# Fitting a minibinder to a DUF3006 protein

One target lysine stands out at this site: it forms a salt bridge with the starting binder, hydrogen-bonds to its backbone and rests against its nonpolar side chains. The target is a DUF3006 domain-containing protein from Eubacteriales, and the binder is a 64-residue, three-helix minibinder.

Target sequence: MYYSVDALENGTARLVDDAGGSAFVPAADLPPGAAQGDVLEQRDGVWSAAPEETKRRKARAALLLQQILERKNAPGNGGSE

Starting binder: SLSKLSKKSRKKAIRKLRKILSLVKKGSSDKAIIDVVNEVERQFSIIVTIMVLEETLRILEANS

Predicted complex (target, then binder):
């Protein structure tokens, strides 16, 4: 399953899953270079980087931001299809 | 959904969501909104950031 790194403090990482649940994992158990904002995969009890999923989620965030800005800028906002 | 976050994370996320909504309502510059979203990306995981943006958009759609 996919998690994202929410915080790294005192050698412990807080990870958040897609349901909003938290997991606390020793930083030493994470793949090298794991940082806040990265998406990780847990498989068979092992944490690994998920760079394609990270890219996909960053693109999703960018799309959502674009849609928010489009709504702000739309004259006569009322359901363009 | 933001409702599933810890109470501390949810409170922080809702504050950012309200800030984005306020900037949209005021007709603020795109840059002002982008700057707040960049703050969210620095302070939260990408999963939480997406939750904030999805909820913001949902509220904007409901208020049109």
């Amino acid at each position: 399953m996919y998690y994202s790194v929410d915080a790294l403090e005192n050698g412990t990482a807080r990870l958040v899953d897609d349901a909003g649940g938290s997991a606390f994992v020793p930083a030493a158990d994470l793949p090298p270079g794991a940082a806040q904002g990265d998406v990780l995969e847990q498989r068979d009890g092992v944490w690994s980087a998920a760079p394609e999923e990270t890219k996909r989620r960053k693109a999703r965030a960018a799309l959502l931001l674009q849609q928010i800005l489009e709504r702000k800028n739309a004259p006569g906002n009322g359901g363009s299809e | 959904s933001l409702s599933k976050l810890s109470k501390k994370s949810r409170k922080k996320a809702i504050r950012k969501l309200r800030k984005i909504l306020s900037l949209v309502k005021k007709g603020s510059s795109d840059k002002a909104i982008i700057d707040v979203v960049n703050e969210v990306e620095r302070q939260f995981s990408i999963i939480v950031t997406i939750m904030v943006l999805e909820e913001t958009l949902r509220i904007l759609e409901a208020n049109s």

All structures and outcomes here are computed predictions, untested by experiment.

Each variant is built on and compared with the incumbent, the best design so far. Residues belong to the binder unless marked as the target's.

## Helix 3 and the loop before it

Does the combination K4H, S29A, I46F and I50L hurt predicted binding?

Result: Yes, severely, and the incumbent stays. In helix 3, F46 still meets target R57 and K58, and L50 still meets target R57, R60 and A61. In the loops, H4 loosens from target A19, position 29 remains marginal, and S45 loses its hydrogen bond to target S4. The reshaped helix may sit less well, but no single substitution can be blamed.

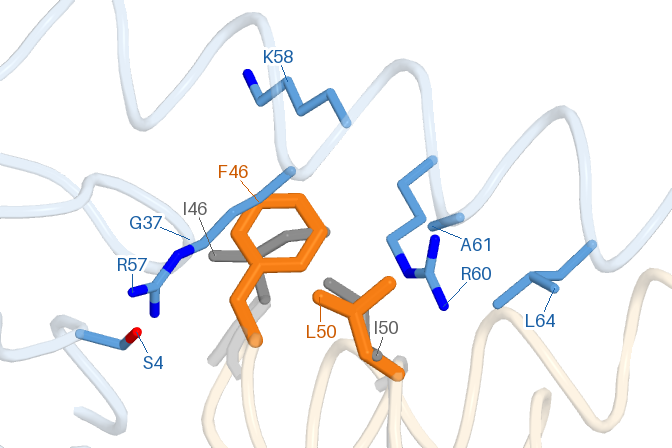
I46F and I50L are shown near target R57, K58, R60 and A61, with old side chains gray, new ones orange and target residues blue. Each close-up shows one of several predicted models, with close polar atoms joined by dashes; only those that persist from model to model count as bonds in the text.

If the incumbent acquires I50S, which way does predicted binding move?

Result: Sharply downward, so I50 stays. Isoleucine lies against target R57, R60 and A61, whereas the serine variant cannot be placed reliably. A small polar group probably cannot cover the alanine and the arginines' hydrocarbon stems.

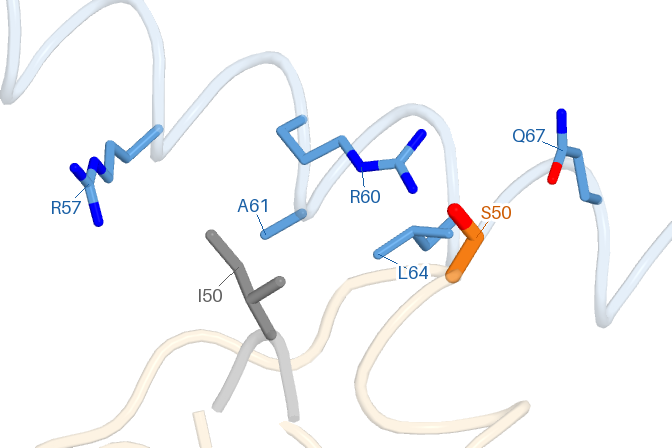
I50S is overlaid on the incumbent's pose beside target R57, R60 and A61.

True or false: the variant with K4Q, F44Y, L57F and L60F is predicted to bind less tightly than the incumbent.

Result: True, and it is dropped. In helix 3, F57 keeps leucine's partners, target Q67, I68 and R71, but F60 only grazes target I68. In the loops, Y44 loses the backbone hydrogen bond to target Q36, and position 4 shifts from target A19 to G20. The bulkier side chains may fit poorly, though their effects are not separated.

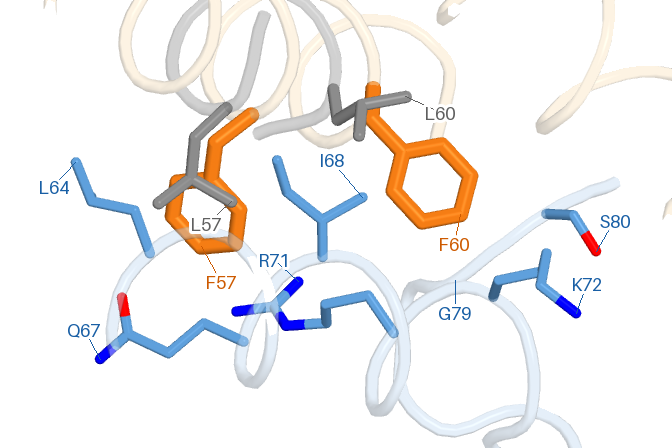
L57F and L60F appear with target Q67, I68 and R71.

What's the binding verdict on S45A?

Result: Favorable, with stronger predicted binding, and it becomes the incumbent. This loop residue gives up its hydrogen bond to target S4, keeps its packing on target S4 and D6 and its backbone bond to the latter, and adds target V16. A methyl group seems to suit this partly nonpolar strand surface better than a hydroxyl does.

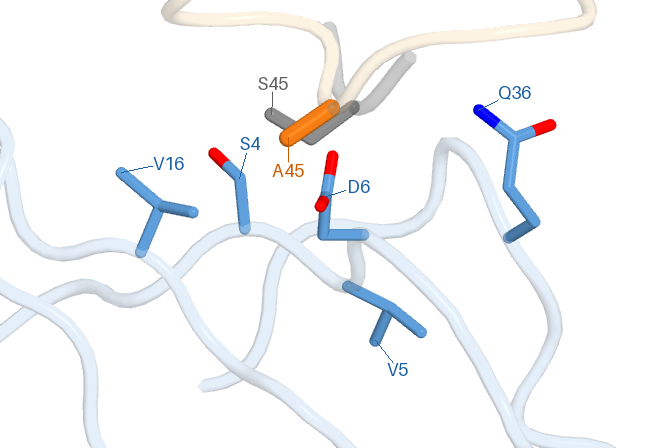
S45A is shown with target S4, D6 and V16.

Is complex formation favored or disfavored by L53N?

Result: Strongly disfavored in the prediction, so L53 stays. From the middle of helix 3, leucine contacts target A61, L64 and I68, while the asparagine variant has no dependable placement. That nonpolar patch probably offers an amide nothing to replace its hydrogen bonds with water.

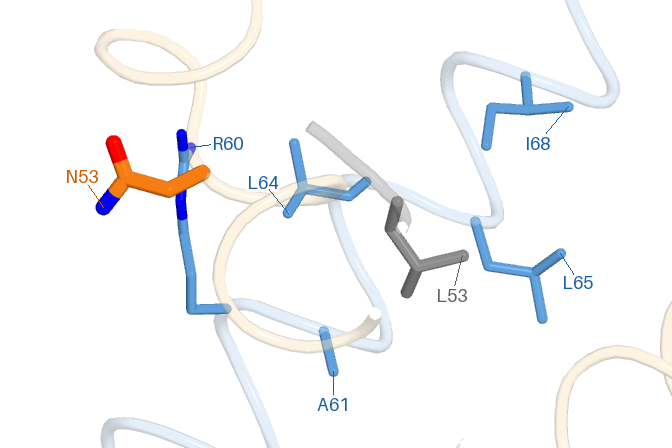
L53N is overlaid on the incumbent's pose beside target A61, L64 and I68.

Does Q43R hurt binding?

Result: No, predicted binding is essentially unchanged, and the incumbent stays. At the end of helix 2, both side chains merely brush target D6 and Q36, so the added charge apparently finds no firm partner.

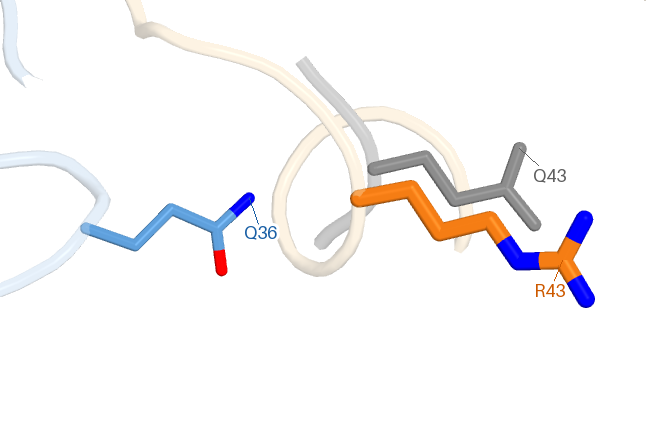
Q43R appears near target Q36.

If the incumbent acquires A45S and S64Q, which way does predicted binding move?

Result: Downward, and neither is kept. S45 regains its hydrogen bond to target S4 but loses target V16, while at the C-terminus Q64 loses serine's hydrogen bond to target R71. This agrees with the earlier preference for A45, although S64Q may contribute.

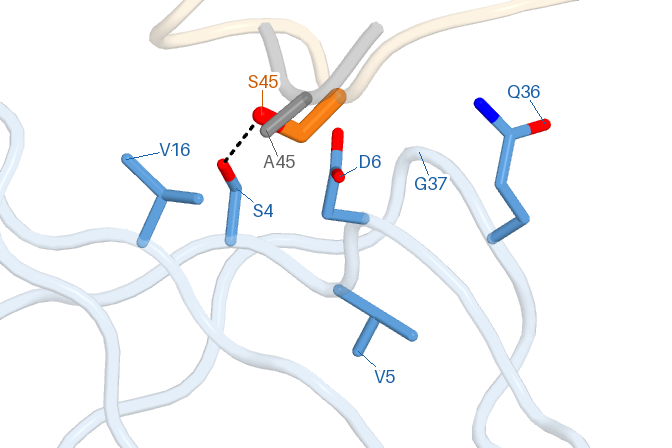
A45S is shown with target S4, D6 and V16.

## Helices 1 and 2

What's the binding verdict on S9L?

Result: Favorable, with stronger modelled binding, and L9 is carried forward. Serine in helix 1 scarcely reaches target R14, whereas leucine rests against it, and V48 picks up target V16. The longer nonpolar side chain probably covers more of the target's strands.

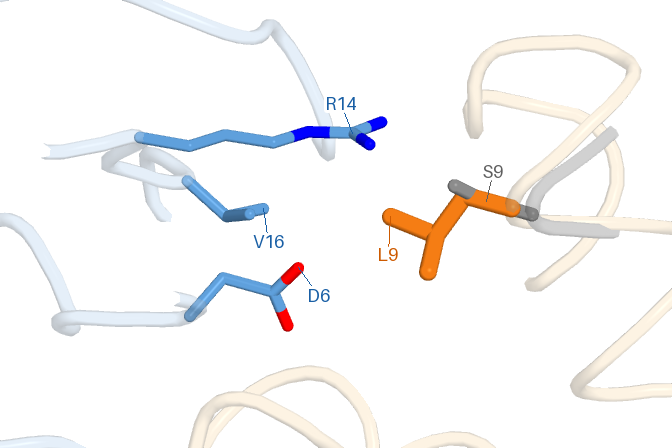
S9L appears with target D6, R14 and V16.

Is complex formation favored or disfavored by N38K?

Result: Neither, as predicted, so the incumbent stays. This helix 2 position makes no lasting target contact with either side chain, which likely explains the indifference.

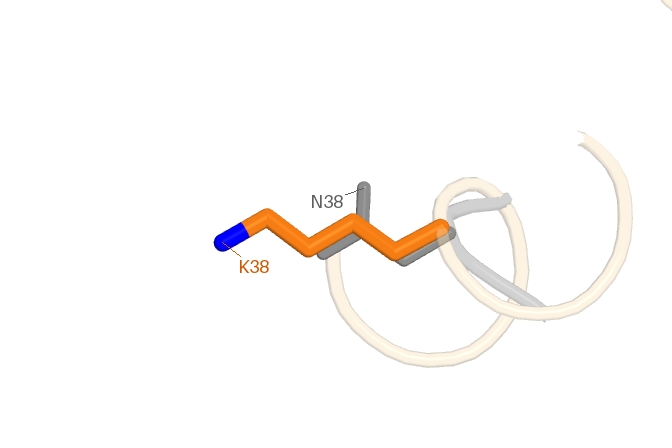
N38K is shown with no target residue near enough to draw.

True or false: the variant with I33Y, I34K, E41Q and E61R is predicted to bind less tightly than the incumbent.

Result: True, by a wide margin, and it is dropped. In helix 2, Y33 trades target K72 for I68, K34 largely loses target L69, and Q41 loses the backbone hydrogen bond to target Q36. In helix 3, R61 still touches target R71 but forfeits the salt bridge. Poorer nonpolar packing and charge repulsion are both plausible causes.

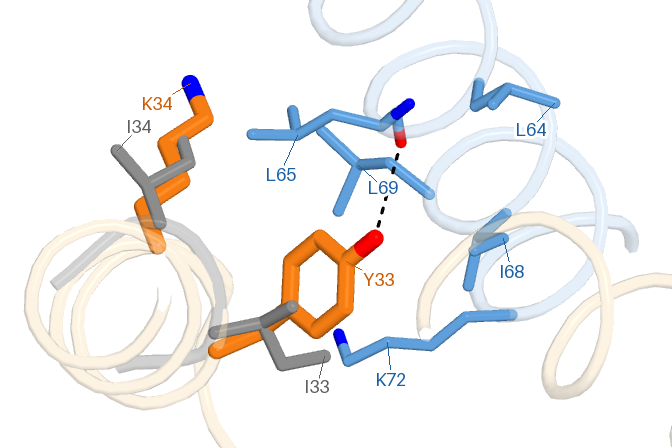
I33Y and I34K appear with target L65, I68, L69 and K72.

## Helix 3 along the target helix

Do T56A and L60I together hurt binding?

Result: No, they are predicted to help, and both join the incumbent. A56 withdraws from target I68, while I60 settles against target I68 and R71, which the incumbent's leucine only skims. Closer packing at position 60 may outweigh the loss, but neither substitution is tested alone.

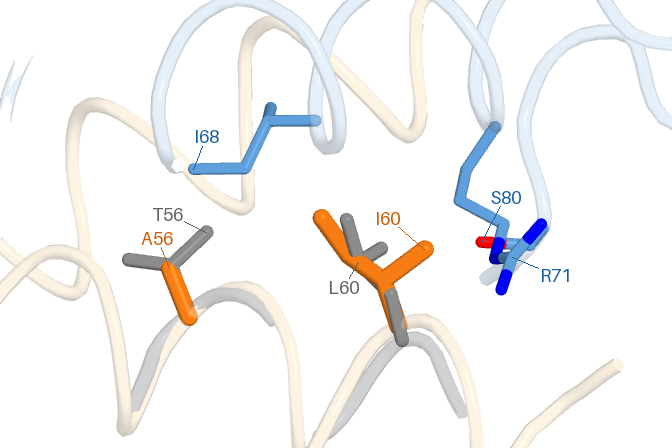
T56A and L60I are shown with target I68 and R71.

If the incumbent acquires R42H and E54M, which way does predicted binding move?

Result: Probably nowhere, and neither is kept. Position 42 in helix 2 hardly reaches target Q36 either way. M54 keeps glutamate's contact with target L64 but loses its salt bridge to target R60, suggesting that the bridge is dispensable or its loss is offset.

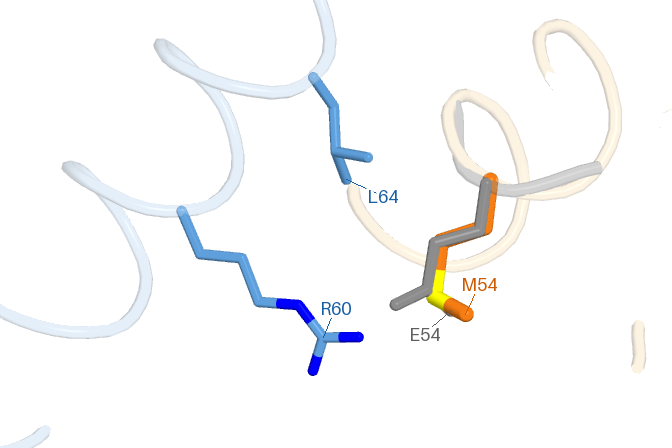
E54M appears with target R60 and L64.

True or false: the I50E variant is predicted to bind less tightly than the incumbent.

Result: True, much less tightly, so I50 stays. Glutamate still touches target R57 and gains a salt bridge to target R60, but loses isoleucine's packing against target R60 and A61. As with serine, the likely cost is lost nonpolar coverage, which the charge pair does not repay.

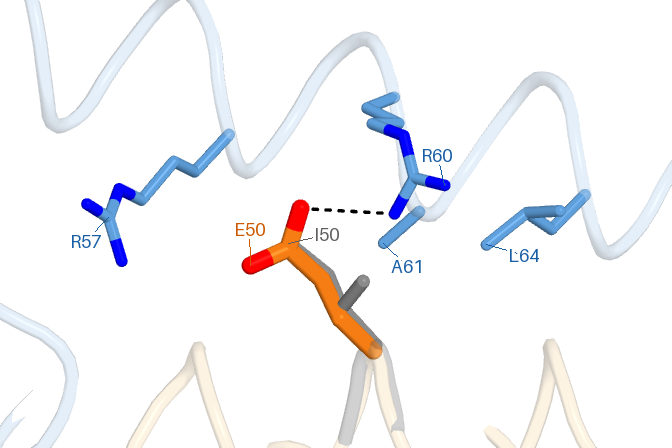
I50E is shown with target R57, R60 and A61.

What's the binding verdict on E61D?

Result: Indifferent, with no real predicted change, and E61 stays. The shorter aspartate loses packing against target R71 but keeps the salt bridge, so side-chain length seems unimportant while the charge remains.

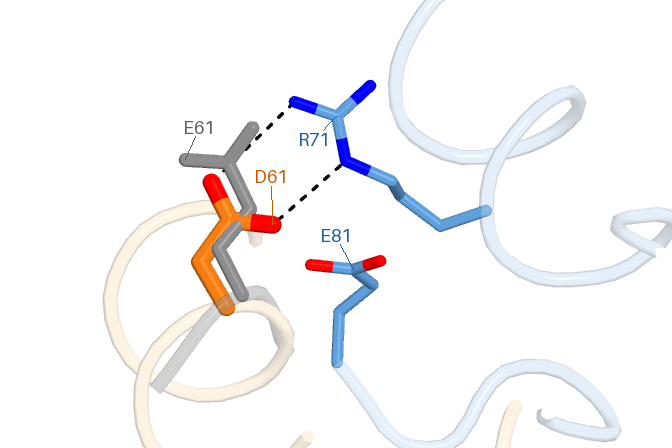
E61D appears with target R71 and E81.

## The N-terminal loop and the interface rim

Is complex formation favored or disfavored by K4G, K12R, K19R and N38K together?

Result: Favored in the prediction, and all are kept. G4 gives up lysine's packing on target A19 and only skims that loop. In helix 1, R12 remains near the like charge of target R14, while positions 19 and 38 still lack stable contacts. N38K alone is neutral in the earlier variant, and the contacts do not explain this gain.

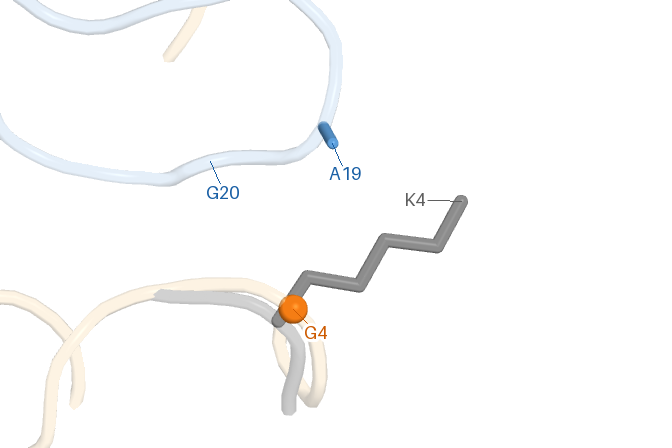
K4G is shown with target A19 and G20.

Does E41D hurt binding?

Result: No, expected binding is about the same, and E41 stays. Both residues in helix 2 make a backbone hydrogen bond to target Q36, which apparently tolerates a shorter side chain.

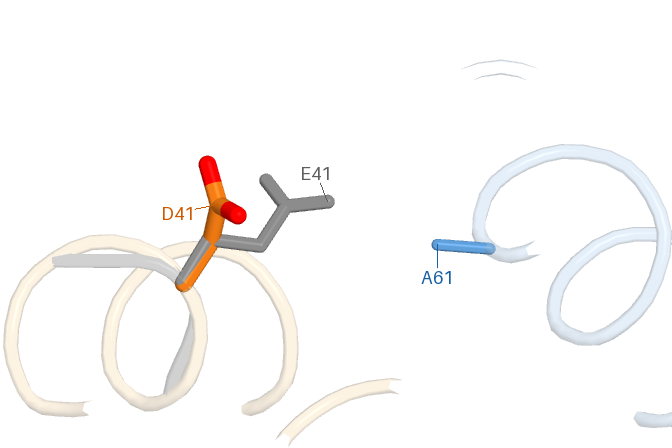
E41D appears near target A61.

## The whole interface

The best design carries K4G, S9L, K12R, K19R, N38K, S45A, T56A and L60I. It is predicted to bind far better than the starting binder, and its interface is modelled with confidence.

Final binder: SLSGLSKKLRKRAIRKLRRILSLVKKGSSDKAIIDVVKEVERQFAIIVTIMVLEEALRIIEANS

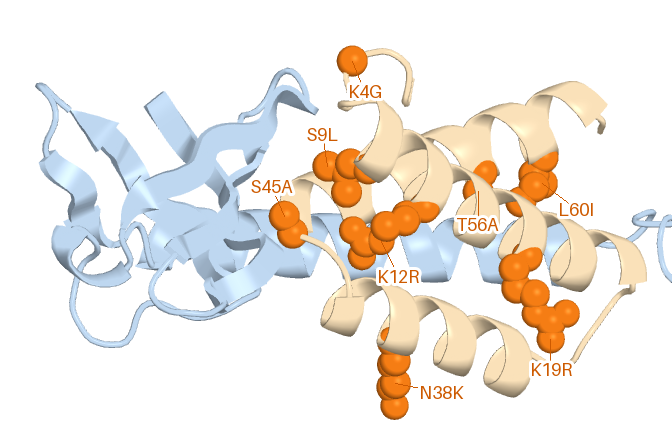
The final complex shows the target in pale blue and the binder in pale orange, with side chains that differ from the start as orange spheres.

The predictions favor an aliphatic stripe along the target helix from R57 to R71, supplied by binder I46, I50, L53, L57 and I60. The evidence is clearest for I50 and L53, where single polar substitutions are very costly. Helix 2 adds I33, I34 and V37 against target L65 and L69, while D30, never varied, pairs with the distinctive lysine, target K72.

Over the target's strands, the predictions favor small, nonpolar alanine at 45 and leucine at 9. Either acidic residue serves at 41 and 61, and the substitutions tried alone at 38 and 43 matter little.

Above all, they argue against polar or charged residues in the middle of the stripe, even when a salt bridge results. Aromatic replacements on the packing faces and positive charges at 34 and 61 also warrant caution, though that evidence comes only from combined substitutions.